An arginine, long and positively charged, sits next to a greasy leucine on a strand of our target, the profilin of Opisthorchiidae flukes. Around this pair, strands and loops offer a mixture of charged, polar and hydrophobic side chains.

The target sequence: MSDAWTQQCQQYLTKYPALKCLAITSLDGTIYGNSDATEFPLDQAFMKQVFASMKGDPASSIPLAGEKYMCLRSSPDCWLGRKEKKAIFVYPCRTIAVVGLSQDTESANNTSNGSDSVARLAELYMKSNY

Our starting design, a helical minibinder of 75 residues: QRLSREEFEERFEAQTERLAARFLRRLRRRGARSAGALRVARTFEELYDELFDAYESGDEESYDRVFAEAMRLVQ

The predicted pose of the binder on its target:
């Protein structure tokens, strides 16, 4: 895990209040950076299952840290999984994937805004040739 | 015929996985890029929220109504 990538995740997270955590991975699921690995224990096994689901062999759920995330979107451009009030969003770029975690609160449904936030950051990295 | 909390949790988990599997099947048949597929995806996400809220509150009647609607969406 890279300190520079983790610092970027933490800095970008301040721009996207619908996101609780932000991570960057390779397209084979290596975790390059994670804004908070305690709150978001993202791992390569989970990411590999997500990427396989996006390629046209979809799984209805994918586990992370003992929690099953039910797949609500799976396309080449985006994967979205839900576990109760939490949502995970995966948006691949050319060489990396942008990964976000949101958590709904009593006053806010953060899933839609969280998905849009991750998509916007992925577009930014695509324009920077990632 | 009220469910215990544990029985309701098992039902919720099994039924949401079944809904997700059917939803994914429908998207594969229709193509995920179409405008219709995006609208279905947004509606399914909203129904999942309603289903979870009914489950969390223990409201079996609302749960059954929302589940039936979600099943119709993903058939």
């Amino acid at each position: 895990m890279s300190d520079a990538w983790t610092q970027q995740c933490q800095q970008y997270l301040t721009k996207y209040p619908a996101l609780k955590c932000l991570a960057i991975t390779s397209l084979d699921g290596t975790i390059y950076g994670n804004s908070d690995a305690t709150e978001f224990p993202l791992d390569q096994a989970f990411m590999k299952q997500v990427f396989a689901s996006m390629k046209g062999d979809p799984a209805s759920s994918i586990p992370l840290a003992g929690e099953k995330y039910m797949c609500l979107r799976s396309s080449p451009d985006c994967w979205l999984g839900r576990k109760e009030k939490k949502a995970i969003f995966v948006y691949p770029c050319r060489t990396i994937a942008v990964v976000g975690l949101s958590q709904d609160t009593e006053s806010a449904n953060n899933t839609s805004n969280g998905s849009d936030s991750v998509a916007r950051l992925a577009e930014l990295y695509m324009k920077s040739n990632y | 015929q009220r469910l215990s909390r544990e029985e309701f949790e098992e039902r919720f988990e099994a039924q949401t996985e079944r809904l997700a599997a059917r939803f994914l099947r429908r998207l594969r048949r229709r193509g995920a890029r179409s405008a219709g597929a995006l609208r279905v995806a947004r509606t399914f996400e909203e129904l999942y929220d309603e289903l979870f809220d009914a489950y969390e509150s223990g409201d079996e009647e609302s749960y059954d109504r929302v589940f039936a609607e979600a099943m119709r969406l993903v058939q």

Every structure and outcome here is a computer's prediction of the interface, and none is a laboratory measurement. Each candidate is compared with the best design so far, which we call the parent sequence.

On the binder's second helix, Glu45 forms a salt bridge with that arginine, the target's Arg73. Is predicted binding better after p.Glu45Ile, or not? It is worse, and the candidate cannot be placed on the target with confidence. Isoleucine has no charge to offer Arg73, so the missing bridge is the likely cause. We keep Glu45.

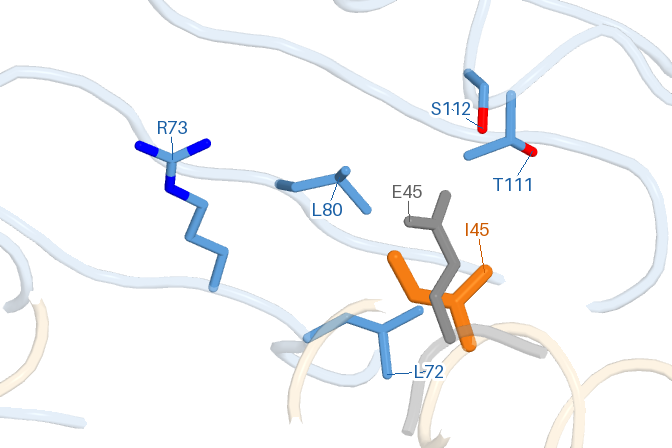
The change p.Glu45Ile near target Leu72, Arg73 and Leu80, with the old side chain gray, the new one orange and the target's residues blue. The close-ups each come from a single predicted structure, whose polar contacts are dashed; the text counts only contacts that most of the models share.

Binder Ala20, on the first helix, rests against target Ser60. Tyr48, on the second, lies against target Leu72 and Arg82 and hydrogen-bonds to the backbone of Glu84. Can you help me work out what p.Ala20Leu and p.Tyr48Glu together do to recognition? Predicted recognition suffers, and no reliable binding arrangement emerges. Leucine may crowd Ser60, or glutamate may be a poor substitute for the ring; we cannot separate the two. Neither is kept.

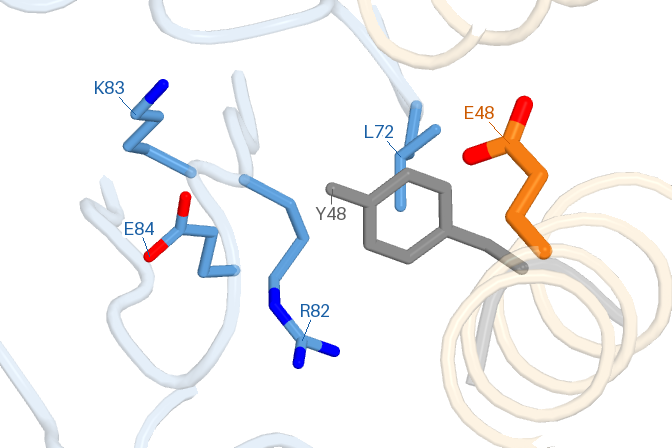
The change p.Tyr48Glu, laid onto the parent's pose, with target Leu72, Arg82, Lys83 and Glu84.

Binder Asp49, on the second helix, makes a salt bridge with target Arg82 and a hydrogen bond to Asn109, but also sits near the like charge of Asp104. Is the p.Asp49Ser candidate expected to bind worse than the parent sequence? No, they are comparable. Serine hydrogen-bonds to Arg82, while binder Arg42 loses its hydrogen bond to target Ser112. Relief from repulsion may offset the lost attractions. With no clear gain, Asp49 stays.

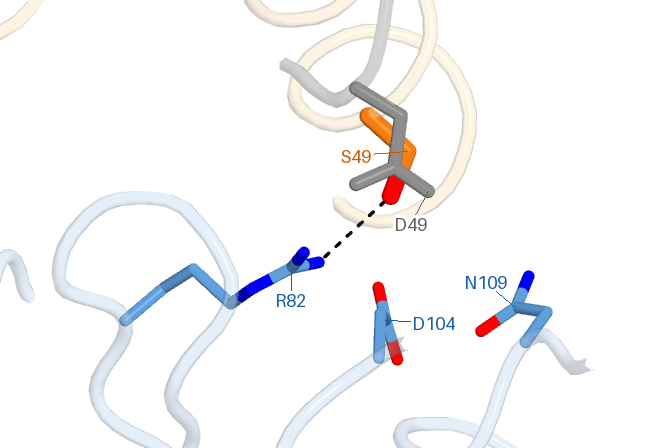
The change p.Asp49Ser with target Arg82, Asp104 and Asn109.

Take the same aspartate, among target Arg82, Asp104 and Asn109. Does p.Asp49Glu compromise recognition? Yes, in the prediction it does, and the binder's placement becomes uncertain. The charge is the same, but the side chain is one carbon longer. Since serine is tolerated, this spot probably cares more about length than charge. The parent sequence stands.

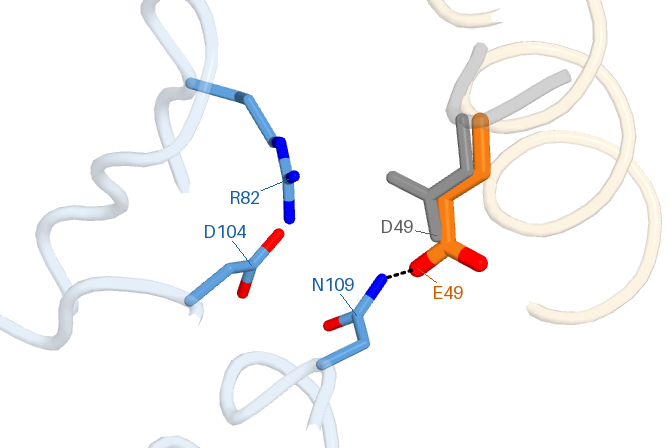
The change p.Asp49Glu with target Arg82, Asp104 and Asn109.

Neither Arg33, in the binder's loop, nor Leu38, on its second helix, has a lasting contact with the target. Is modelled binding better after p.Arg33Trp with p.Leu38Glu, or not? Better, yes. Trp33 settles against target Arg73 and Ser75, and Glu38 just grazes Arg73. A broad aromatic ring suits an arginine's flat tip, and an acid suits its charge, so either change could contribute. Both enter the parent sequence.

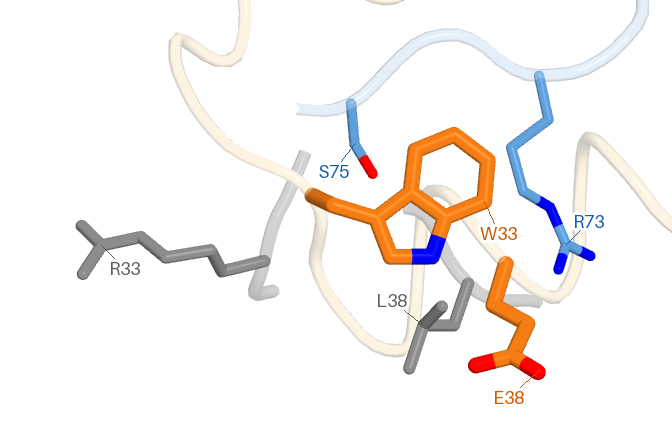
The changes p.Arg33Trp and p.Leu38Glu with target Arg73 and Ser75.

Binder Arg30, on the first helix, also lacks a steady partner on the target. What would you say p.Arg30Leu does to recognition? Recognition is predicted to suffer. Leucine finds no partner either, so the contacts do not explain the result. We retain Arg30.

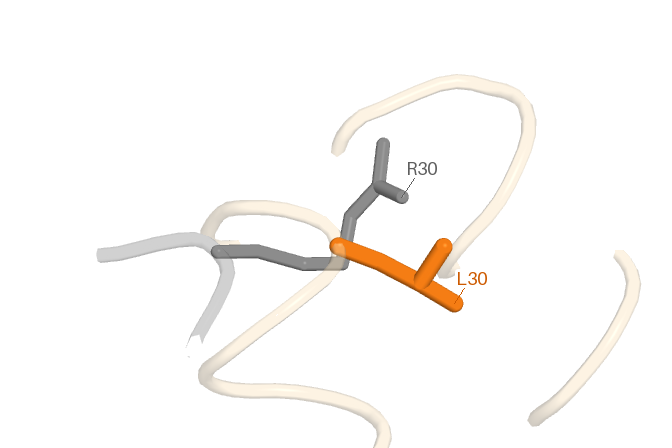
The change p.Arg30Leu, with no target residue near enough to draw.

Binder Glu17, on the first helix, hydrogen-bonds to target Ser60 and Ser61, lies against Met70 and forms a salt bridge with Lys68. Is the p.Glu17Lys candidate worse at binding than the parent sequence? Yes, far worse by prediction, with no trustworthy placement on the target. Lysine brings a positive charge toward Lys68 and cannot accept hydrogen bonds from the serines, which plausibly undoes the whole polar cluster. Glu17 remains.

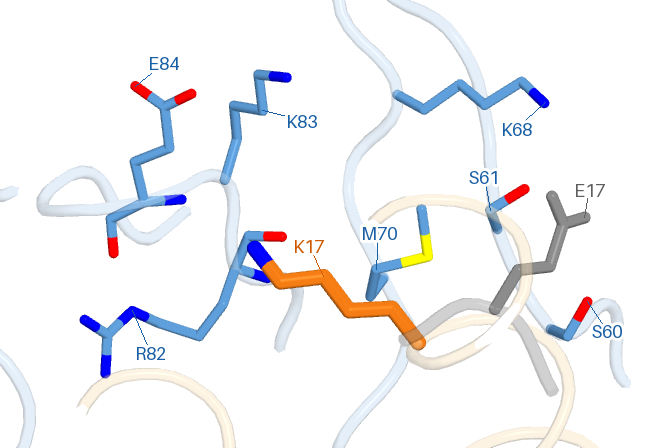
The change p.Glu17Lys, laid onto the parent's pose, with target residues including Ser60, Ser61, Lys68 and Met70.

Binder Phe44, on the second helix, leans on target Leu72. Does p.Phe44Val compromise recognition? No, computed recognition is about the same. Valine only brushes Leu72, and binder Asp53 loses its salt bridge to target Lys85. Binder Phe23 and Tyr48 also cover Leu72, perhaps making this ring dispensable. Still, the candidate offers no clear advantage, and Phe44 stays.

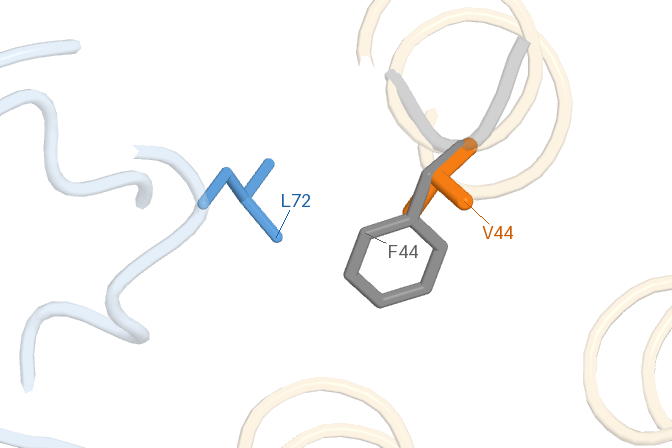
The change p.Phe44Val with target Leu72.

Binder Arg42, on the second helix, starts out near target Arg73 and bonded to Ser112, but in the current parent sequence it holds no steady contact. Is binding predicted to be better after p.Arg42Asp, or not? It is better. Aspartate shows no steady contact in this candidate either, so direct pairing does not account for the gain. Charge acts at a distance, however, and an acid may make this region more welcoming to Arg73. Asp42 is carried forward.

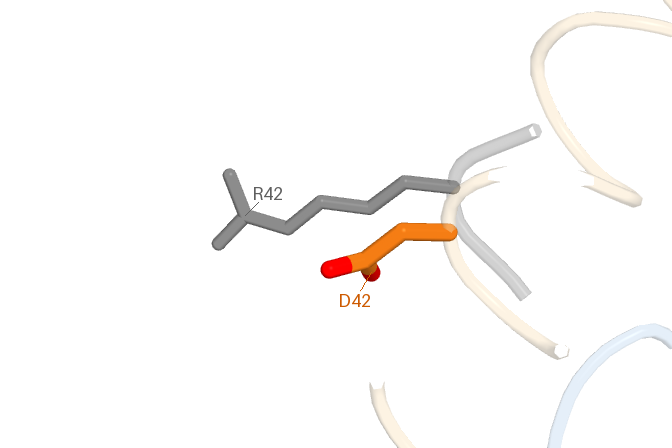
The change p.Arg42Asp, with no target residue within drawing range.

By now binder Glu38 forms a salt bridge with target Arg73. I wonder if you can tell me how p.Glu38Trp affects recognition? Modelled recognition suffers. The tryptophan does lie against Arg73, but the charge pairing is gone. From this position, an acid apparently serves the arginine better than a ring does, so we keep Glu38.

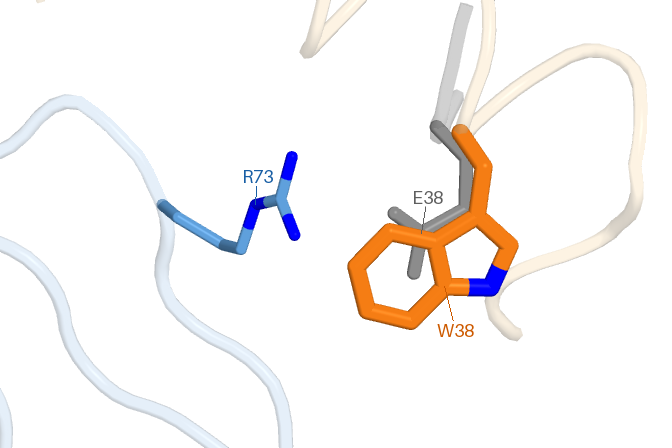
The change p.Glu38Trp with target Arg73.

Binder Phe52, on the second helix, rests on Glu84 and Lys85 in a target loop. Is the p.Phe52Tyr candidate a weaker predicted binder than the parent sequence? No, the two are much alike. Tyrosine rests on the same residues, and its added hydroxyl seems to find no useful partner. The change is not adopted.

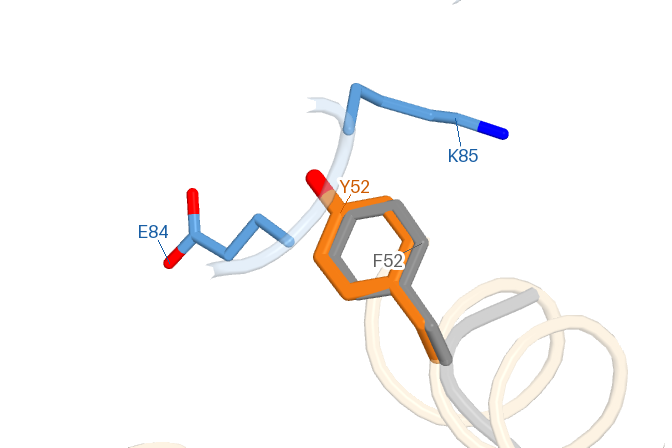
The change p.Phe52Tyr with target Glu84 and Lys85.

Recall that binder Tyr48 covers target Leu72 and Arg82 and bonds to the Glu84 backbone, while Phe52 rests on Glu84 and Lys85. Do p.Tyr48Phe and p.Phe52Arg together compromise recognition? Yes, the prediction is far worse, and it gives no dependable arrangement for the complex. Phenylalanine lacks the hydroxyl for the backbone bond, and arginine would put a positive charge near Lys85. Either or both could be responsible, and both are discarded.

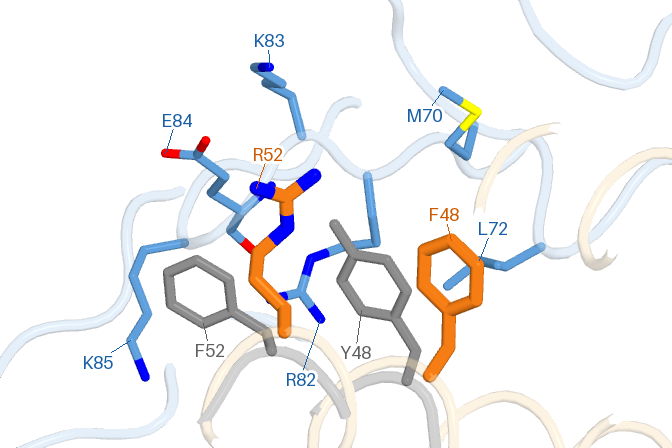
The changes p.Tyr48Phe and p.Phe52Arg, laid onto the parent's pose, with target residues including Leu72, Arg82, Glu84 and Lys85.

Binder Phe8, early in the first helix, makes no persistent contact with the target. Is computed binding better after p.Phe8Arg, or not? Better, and by a wide margin. Yet arginine makes no persistent contact either, leaving the gain unexplained at the interface. It might favor the binder's own fold, but that is conjecture. Arg8 joins the parent sequence.

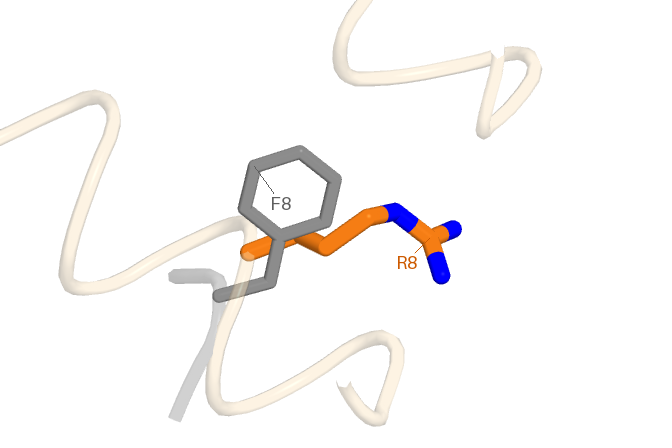
The change p.Phe8Arg, with no target residue close enough to show.

Binder Glu17 still bonds to target Ser60 and Ser61, bridges to Lys68, and lies against Ser61 and Met70. Can you work out the effect of p.Glu17Leu on recognition? Predicted recognition suffers badly. Leucine only skims Ser60, Ser61 and Met70, and binder Glu45 loses its contact with target Leu80. Since a neutral side chain and a positive one both fare so poorly, the carboxylate itself seems to be what matters. Glu17 is retained.

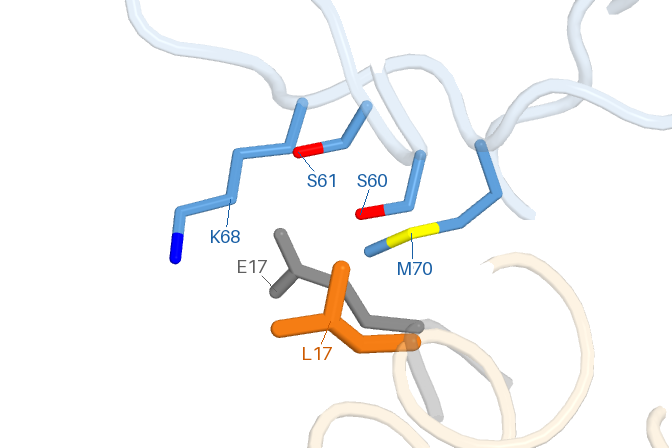
The change p.Glu17Leu with target Ser60, Ser61, Lys68 and Met70.

Binder Thr16, on the first helix, lightly touches target Met70, and Trp33 lies against Arg73 and Ser75. Is a candidate with p.Thr16Gln and p.Trp33Gly expected to bind worse than the parent sequence? Yes, much worse. Gln16 packs against Met70, but Gly33 holds no steady contact, and binder Glu45 again leaves target Leu80. Losing the ring and loosening the loop is a plausible explanation, though the glutamine cannot be ruled out. Neither change is kept.

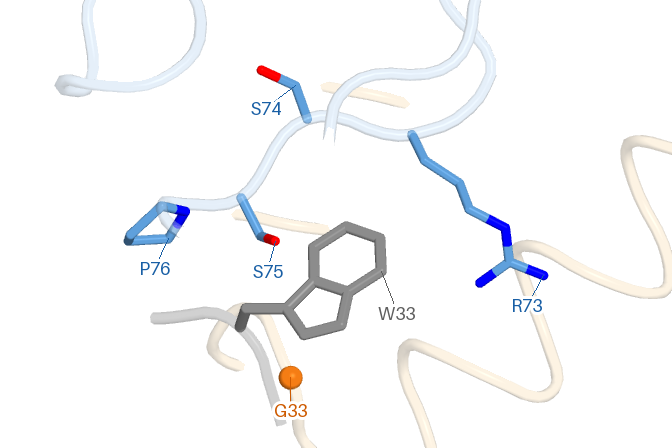
The change p.Trp33Gly with target Arg73, Ser74, Ser75 and Pro76.

Consider again binder Phe52, resting on target Glu84 and Lys85. Does p.Phe52Leu compromise recognition? No, predicted recognition improves. Leucine rests on the same pair. Elsewhere, binder Leu24 gains contact with target Ser60, and binder Glu56 forms a salt bridge with Lys85, although it also approaches the like charge of Glu84. A smaller hydrophobic side chain may cover those residues' carbon stems while letting the helices settle closer. We adopt Leu52.

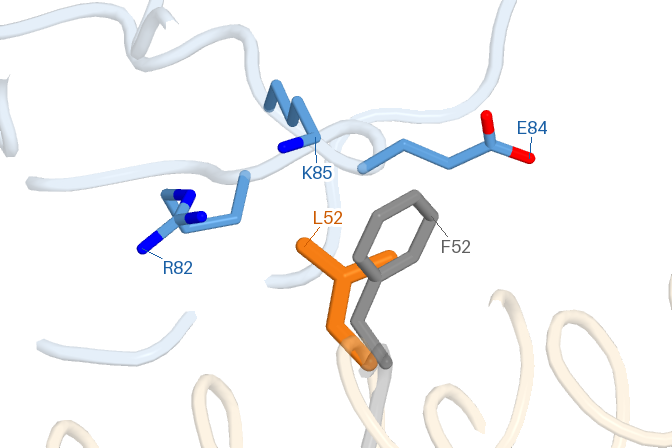
The change p.Phe52Leu with target Arg82, Glu84 and Lys85.

That candidate is the best overall, carrying p.Phe8Arg, p.Arg33Trp, p.Leu38Glu, p.Arg42Asp and p.Phe52Leu. It is predicted to bind far better than the starting design, and its interface is modelled with confidence.

Its sequence: QRLSREEREERFEAQTERLAARFLRRLRRRGAWSAGAERVADTFEELYDELLDAYESGDEESYDRVFAEAMRLVQ

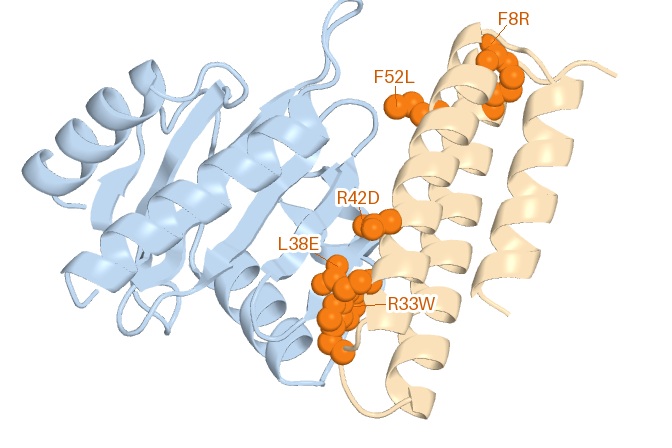
The whole final complex, with the target pale blue, the binder pale orange and the side chains that differ from the start as orange spheres.

So what does this profilin want from a binder? The predictions favor surrounding target Arg73 with acids and a ring: in the final design, binder Glu38, Asp42 and Glu45 all form salt bridges to it, and Trp33 lies against it. They also strongly favor glutamate at binder position 17, where it meets target Ser61, Lys68 and Met70.

Between these charged regions, binder Phe23, Phe44 and Tyr48 cover target Leu72, with room for a smaller residue at 44, while Leu24 rests by target Pro58 and Cys71. Tyr48, with its bond to the target's backbone, looks worth keeping, though it is only ever changed in company. The predictions favor a short polar side chain at binder position 49, facing target Arg82, and leucine over an aromatic ring at 52.

They disfavor a hydrophobic replacement for the acid at binder position 17, 38 or 45, a positive charge at 17, and a longer acid at 49. They also favor arginine at binder positions 8 and 30, a reminder that residues with no steady hold on the target can still matter.